# A nanobody against the strand face of CopZ

The surface covered by this binder is a face of β-strands, with its adjoining loops, on the copper chaperone CopZ from Nocardioidaceae. Valine and leucine side chains make part of the face hydrophobic, and charged residues lie alongside them. The binder is a 118-residue nanobody (VHH), numbered sequentially along its chain rather than by an antibody scheme. All structures and outcomes described here come from computation, with no experimental measurement behind them.

Target sequence: MMRDTPRTFVGSVVLLLEAPVGRRTAEDLPAAIGALPGIVRCEVDVAAATLVVTAEDPVERADVVAAVERLGCRVRR

Starting design: QVQLVESGGGLVQPGGSLRLSCVDSRSSSNYVLANWYRQAPGKERELVAALIYGDEEYYADSVKGRFTISRDNAKNTVYLQMRDLKPEDTAVYYCNLYDAGYVGPTPWGQGTQVTVSS

In the starting model, binder residues V32 and L33 of CDR1 and I52 and Y53 of CDR2 gather around target V14. The binder's D55 forms a salt bridge with target R77, and its E56 pairs with both R76 and R77. From CDR3, Y98 lies against target E43 and V52, while the backbone of A100 hydrogen-bonds to that of target S12. Each step is made from the best design so far and compared with it.

## CDR3 near target R41 and G11

The first step, G104P in CDR3, is predicted to be severely damaging. The original glycine only grazes target R41, yet with proline the binder cannot be placed on the target with confidence. Proline restricts the backbone and removes an amide hydrogen, so the loop may depend on a conformation that glycine allows. The glycine is kept.

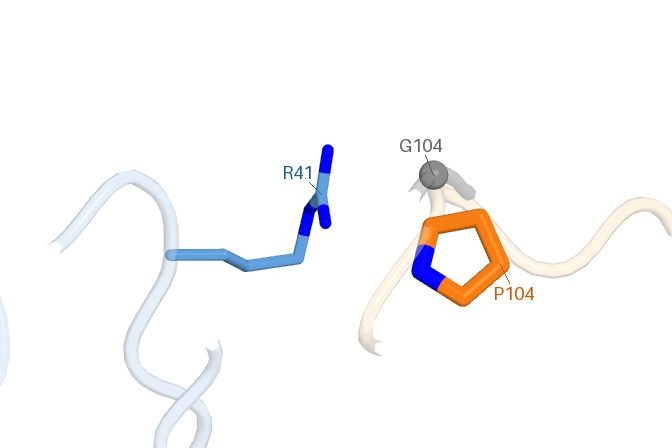
G104P laid onto the earlier design's pose near target R41, with the old side chain in gray, the new one in orange and target residues in blue, as in the other close-ups. The close-ups each come from a single predicted structure, whose polar contacts are dashed; a bond that most other predictions lack is treated as absent in the text.

With G104E, the modelled interface deteriorates sharply. A glutamate could in principle pair with target R41, but this variant also lacks a reliable binding pose. Since two such different residues fare alike, the position probably calls for the small size or flexibility of glycine, and the starting design stands.

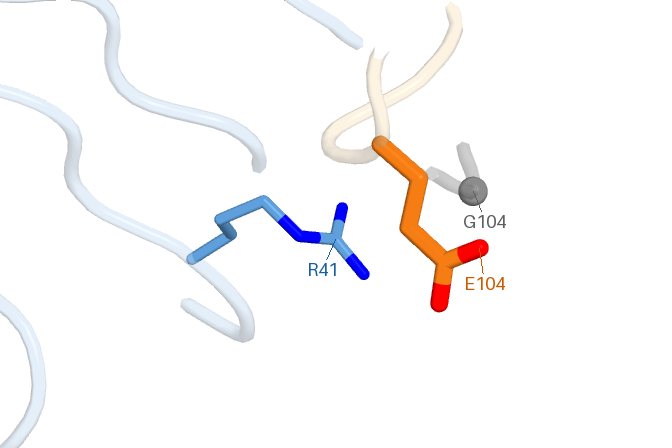
G104E laid onto the earlier design's pose, with target R41 drawn.

Predicted binding is reduced by Y102G. The tyrosine makes only marginal contact with target G11, S12 and T54. The glycine gains a hydrogen bond from its backbone to target S12, while binder Y53 loses contact with target M2. The ring may help to shape CDR3, although the contacts alone do not explain the loss. The replacement is dropped.

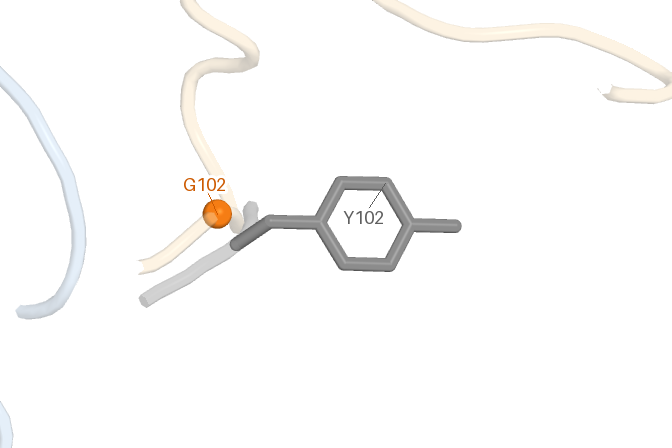
Y102G, with no target residue close enough to be drawn.

## CDR2 at the A47–A48 loop, with CDR1 and CDR3

Y58N, in CDR2, is computed to be strongly unfavorable. The tyrosine rests on target A47 and A48, whereas asparagine offers a hydrogen bond to the A48 backbone. Binder Y37 gains a hydrogen bond to target D45 and binder L47 reaches target A47, but Y53 loses its packing against target M2 and D4. A broad ring appears to suit the two alanines better than a short polar group does, and Y58 stays.

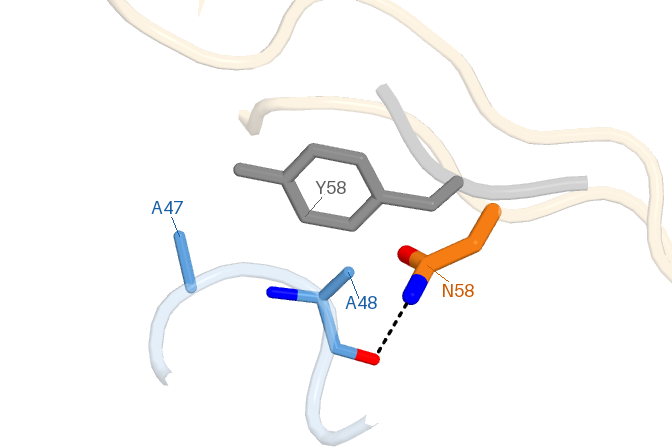
Y58N beside target A47 and A48.

The triple replacement I52P/Y58T/G104D greatly reduces predicted binding and leaves no dependable pose. It removes an isoleucine that contacts target V14, L16 and T50, the ring over target A47 and A48, and the glycine that has already proved sensitive. Any of these could be responsible, and the step cannot separate them. None is carried forward.

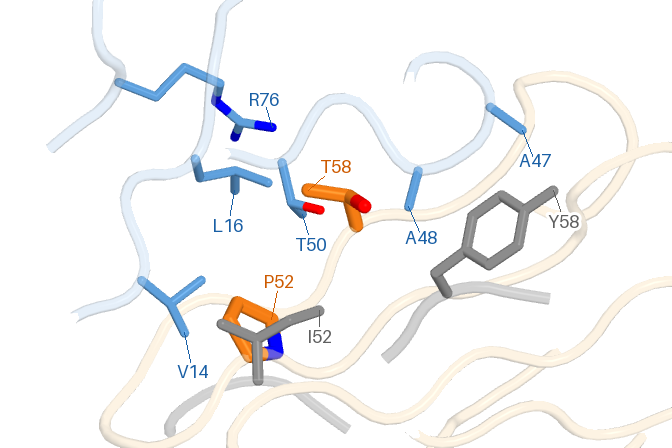
I52P and Y58T, with target V14, L16, A47, A48, T50 and R76.

The modelled interface improves with Y31T/Y58F/A100Y. Binder position 31 has no stable target contact either before or after. F58 keeps the packing against target A47 and A48, which suggests that this contact does not need the tyrosine hydroxyl. At position 100, the alanine's backbone hydrogen bond to target S12 gives way to tyrosine packing against target V13, and binder Y98 now also contacts S12.

The added aromatic surface is a plausible contributor, but no single replacement can be credited from this step. All three enter the best design so far.

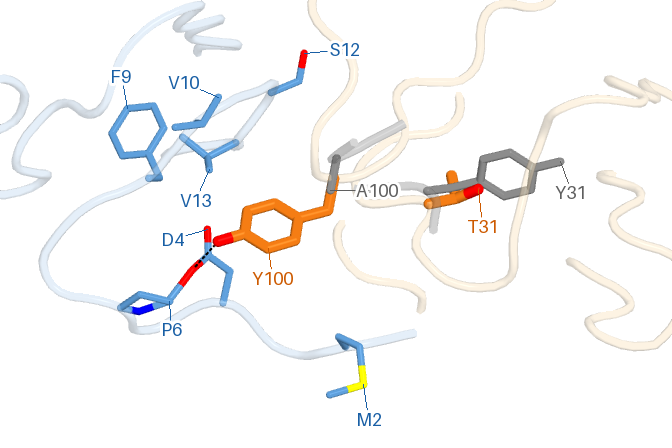
A100Y and Y31T, with target M2, D4, P6, F9, V10, S12 and V13.

## Target S12 and the N-terminal segment

D99L, in CDR3, is predicted to be advantageous. The aspartate only brushes target S12, while the leucine forms a backbone-to-backbone hydrogen bond with it. CDR1 also engages the target's N-terminus: binder S29 and T31 both bond to the M2 backbone, and T31 lies against M1. Binder V103 loses its contact with target T54.

Because the new bond at position 99 uses the main chain, the leucine probably acts indirectly, perhaps by removing a charge that hinders the loops from settling against the target. It is retained.

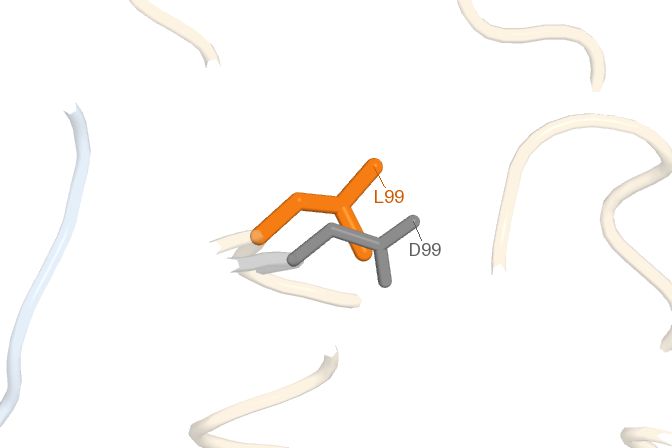
D99L, with no target residue near enough to be shown.

Y100I makes the modelled interface deteriorate markedly. In the best design so far, the tyrosine sits against target M2, P6, F9 and V13, and isoleucine keeps only the M2 contact. The CDR1 contacts of S29 and T31 with the target's N-terminus also disappear. Hydrophobic character alone thus seems insufficient, and the reach of the flat ring may be what holds this segment in place. Y100 remains.

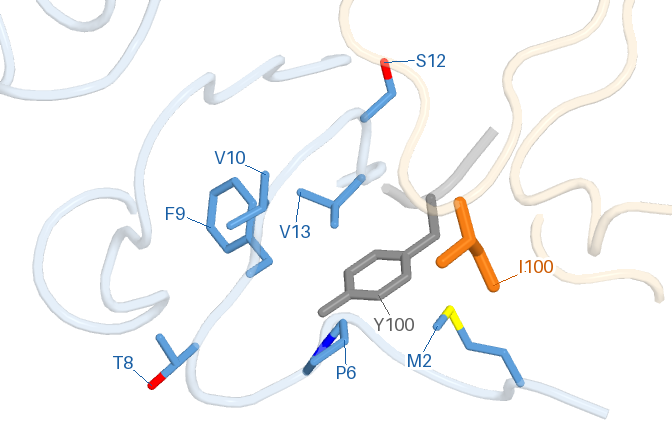
Y100I among target M2, P6, T8, F9, V10, S12 and V13.

Predicted binding is improved by G54I in CDR2. The glycine has only slight contact with target M1 and M2. Isoleucine lies against target M1 and R3 and makes a backbone hydrogen bond with M2, while binder V32 adds a contact with target S12. A branched nonpolar side chain suits methionine and the aliphatic part of arginine, and probably helps to secure the N-terminus. I54 joins the best design so far.

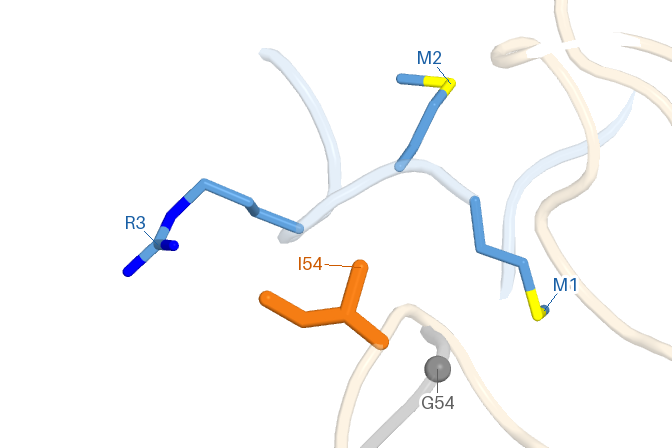
G54I beside target M1, M2 and R3.

## The strand face and its charged residues

The step Y98I is computed to be highly unfavorable. The binder's tyrosine spans target S12, E43 and V52 and hydrogen-bonds to E43, whereas isoleucine touches only V52. The backbone bonds from binder L99 to target S12 and from S29 to target M2 are lost, as is the contact of V32 with target V13. This partly polar site seems to favor a ring with a hydrogen-bonding tip, so the tyrosine is kept.

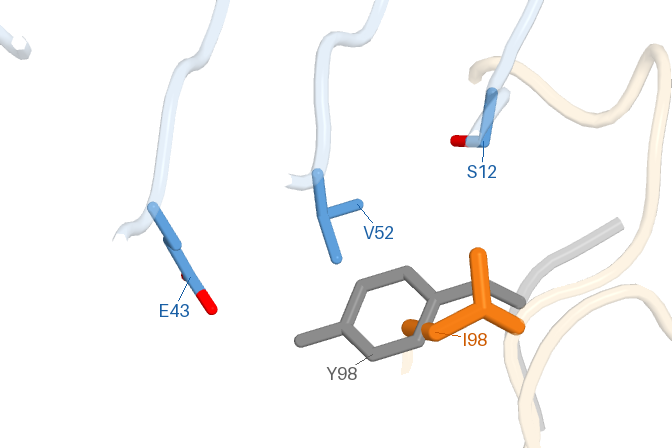
Y98I with target S12, E43 and V52.

Under F58V/Y98R/G101T, predicted binding falls steeply. V58 reaches target A48 but no longer A47. R98 forms a salt bridge with target E43 in place of the tyrosine's wider packing, and T101 loses the backbone bond that glycine makes with target V10. Binder Y37 and L47 gain contacts with target D45, A47 and A48, while S29 and T31 release the N-terminus.

The cost cannot be assigned to one replacement, but the new salt bridge does not make up for the combined losses. The set is discarded.

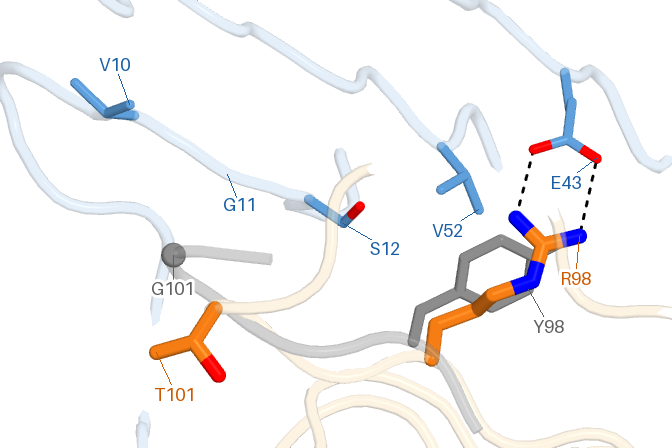
Y98R and G101T, with target V10, G11, S12, E43 and V52.

E56P, in CDR2, is predicted to be very damaging. The binder's glutamate lies against target L16 and forms salt bridges with R76 and R77, whereas proline holds no lasting target contact. Binder Y102 gains a backbone bond to target S12, but the N-terminal contacts of S29 and T31 are again lost. The missing charge is a likely cause, though proline may also distort the loop. The glutamate stays.

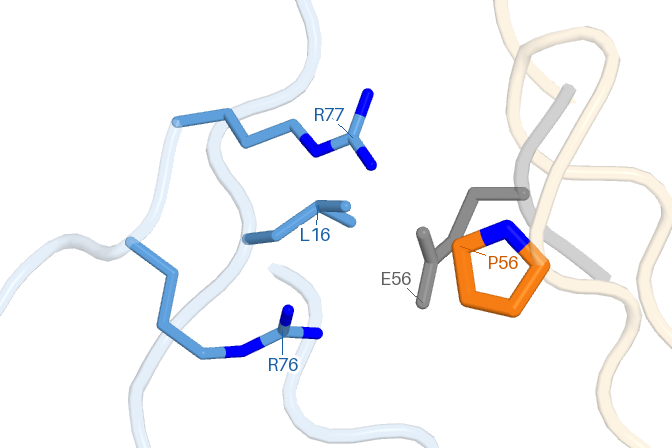
E56P near target L16, R76 and R77.

For V32M in CDR1, the computed outcome is strongly unfavorable. The valine is enclosed by target M2, S12, V13 and V14, and with methionine no convincing pose emerges. Both residues are hydrophobic, so the likely problem is shape, with the longer side chain crowding a closely fitted site. V32 is preserved.

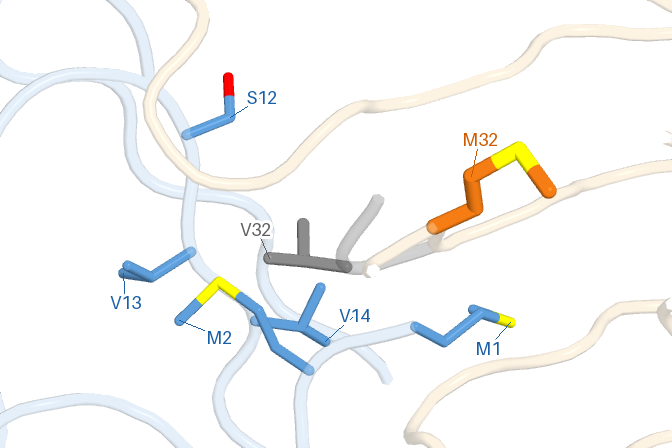
V32M laid onto the earlier design's pose, with target M1, M2, S12, V13 and V14.

## CDR3 along the loop before target S12

The modelled interface deteriorates substantially with G101W. Tryptophan lies against target V10 and G11, but the glycine's backbone bond to V10 is gone and the binder shifts on the target. New contacts from binder Y37 to target D45, L47 to target A48 and L99 to target S12 come with the loss of those from S29 and T31 to the N-terminus. Threonine at this position also lacks the V10 bond, which suggests that glycine permits the close main-chain approach. G101 is kept.

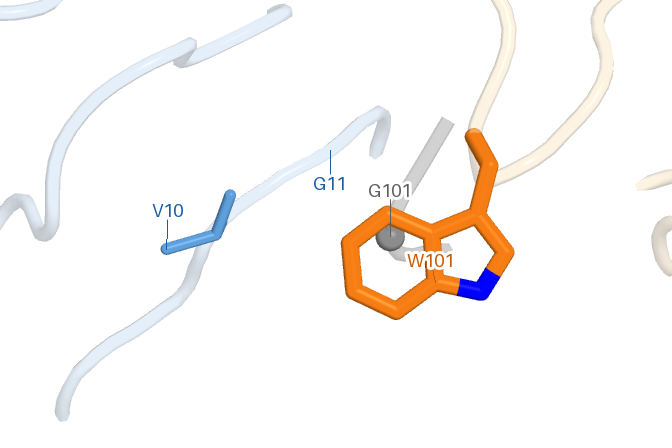
G101W beside target V10 and G11.

Y100D brings a large reduction in predicted binding. At this stage the tyrosine contacts target M2, P6, F9 and V13 and also hydrogen-bonds to the T8 backbone. Aspartate merely skims target V10 and S12, and S29 and T31 lose their hold on the N-terminus. A short, charged side chain is poorly matched to this mostly nonpolar site. Together with the isoleucine variant, the result points to a need for a large ring, and the replacement is dropped.

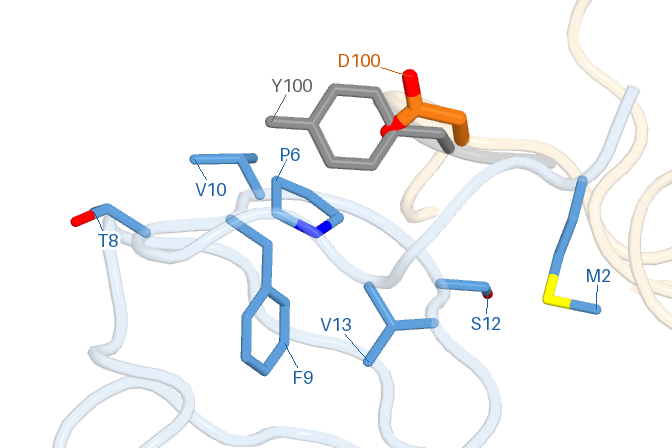
Y100D among target M2, P6, T8, F9, V10, S12 and V13.

The replacement Y102R is predicted to be heavily damaging. Where tyrosine has only faint contact with target G11, S12 and T54, arginine hydrogen-bonds to S12 through its backbone. Binder N73 gains contact with target M1 and V103 with target T54, but S29 and T31 lose their bonds to target M2, and V32 no longer meets target V13. As with glycine here, new bonding to S12 accompanies a poorer outcome, so the tyrosine may serve mainly to organize the loop. It is left in place.

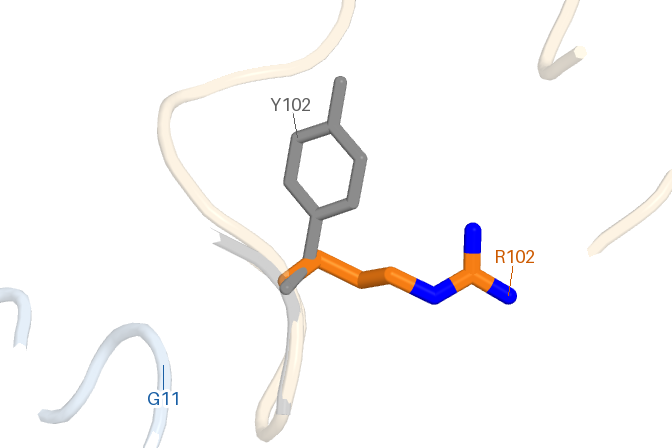
Y102R near target G11.

## The assembled interface

The best design overall carries Y31T/G54I/Y58F/D99L/A100Y. Its predicted binding is greatly improved over that of the starting design, and its interface is modelled with confidence.

Final design: QVQLVESGGGLVQPGGSLRLSCVDSRSSSNTVLANWYRQAPGKERELVAALIYIDEEFYADSVKGRFTISRDNAKNTVYLQMRDLKPEDTAVYYCNLYLYGYVGPTPWGQGTQVTVSS

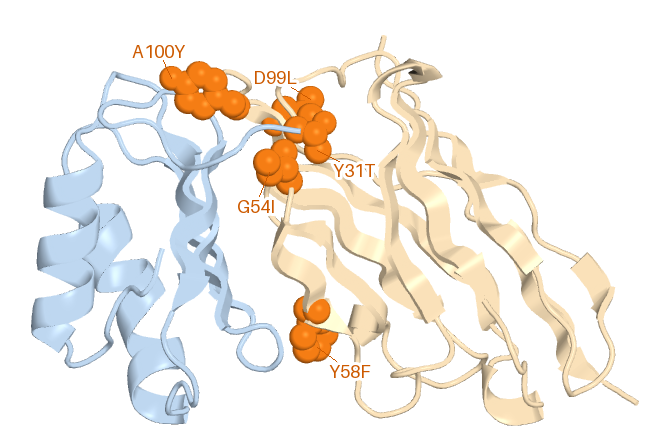
The whole final complex, with the target in pale blue, the binder in pale orange and the side chains that differ from the start as orange spheres.

## What CopZ asks of a binder

On the strand face, the predictions favor compact hydrophobic packing around target V14, with valine at binder position 32 beside L33, I52 and Y53. They favor tyrosine at 98 to span target S12, E43 and V52, and acidic residues at 55 and 56 opposite target R76 and R77. Position 58 appears to need an aromatic ring over target A47 and A48.

The models also favor a firm hold on the target's N-terminal segment. Tyrosine at binder position 100 contacts target M2, P6, F9 and V13, and isoleucine at 54 covers target M1 and R3. The backbones of S29, T31 and I54 bond to target M2, and framework residues R71 and N73 meet target M1. In CDR3, the preferred residues are leucine rather than aspartate at 99, glycine at 101 and 104, and tyrosine at 102 despite its sparse contacts.

The predictions argue against shrinking the aromatic side chains, lengthening the residue at 32, putting proline at 56 or adding side chains at the two CDR3 glycines. An extra hydrogen bond or salt bridge is not expected to help when it comes at the cost of broad packing or of the contacts with the target's N-terminus.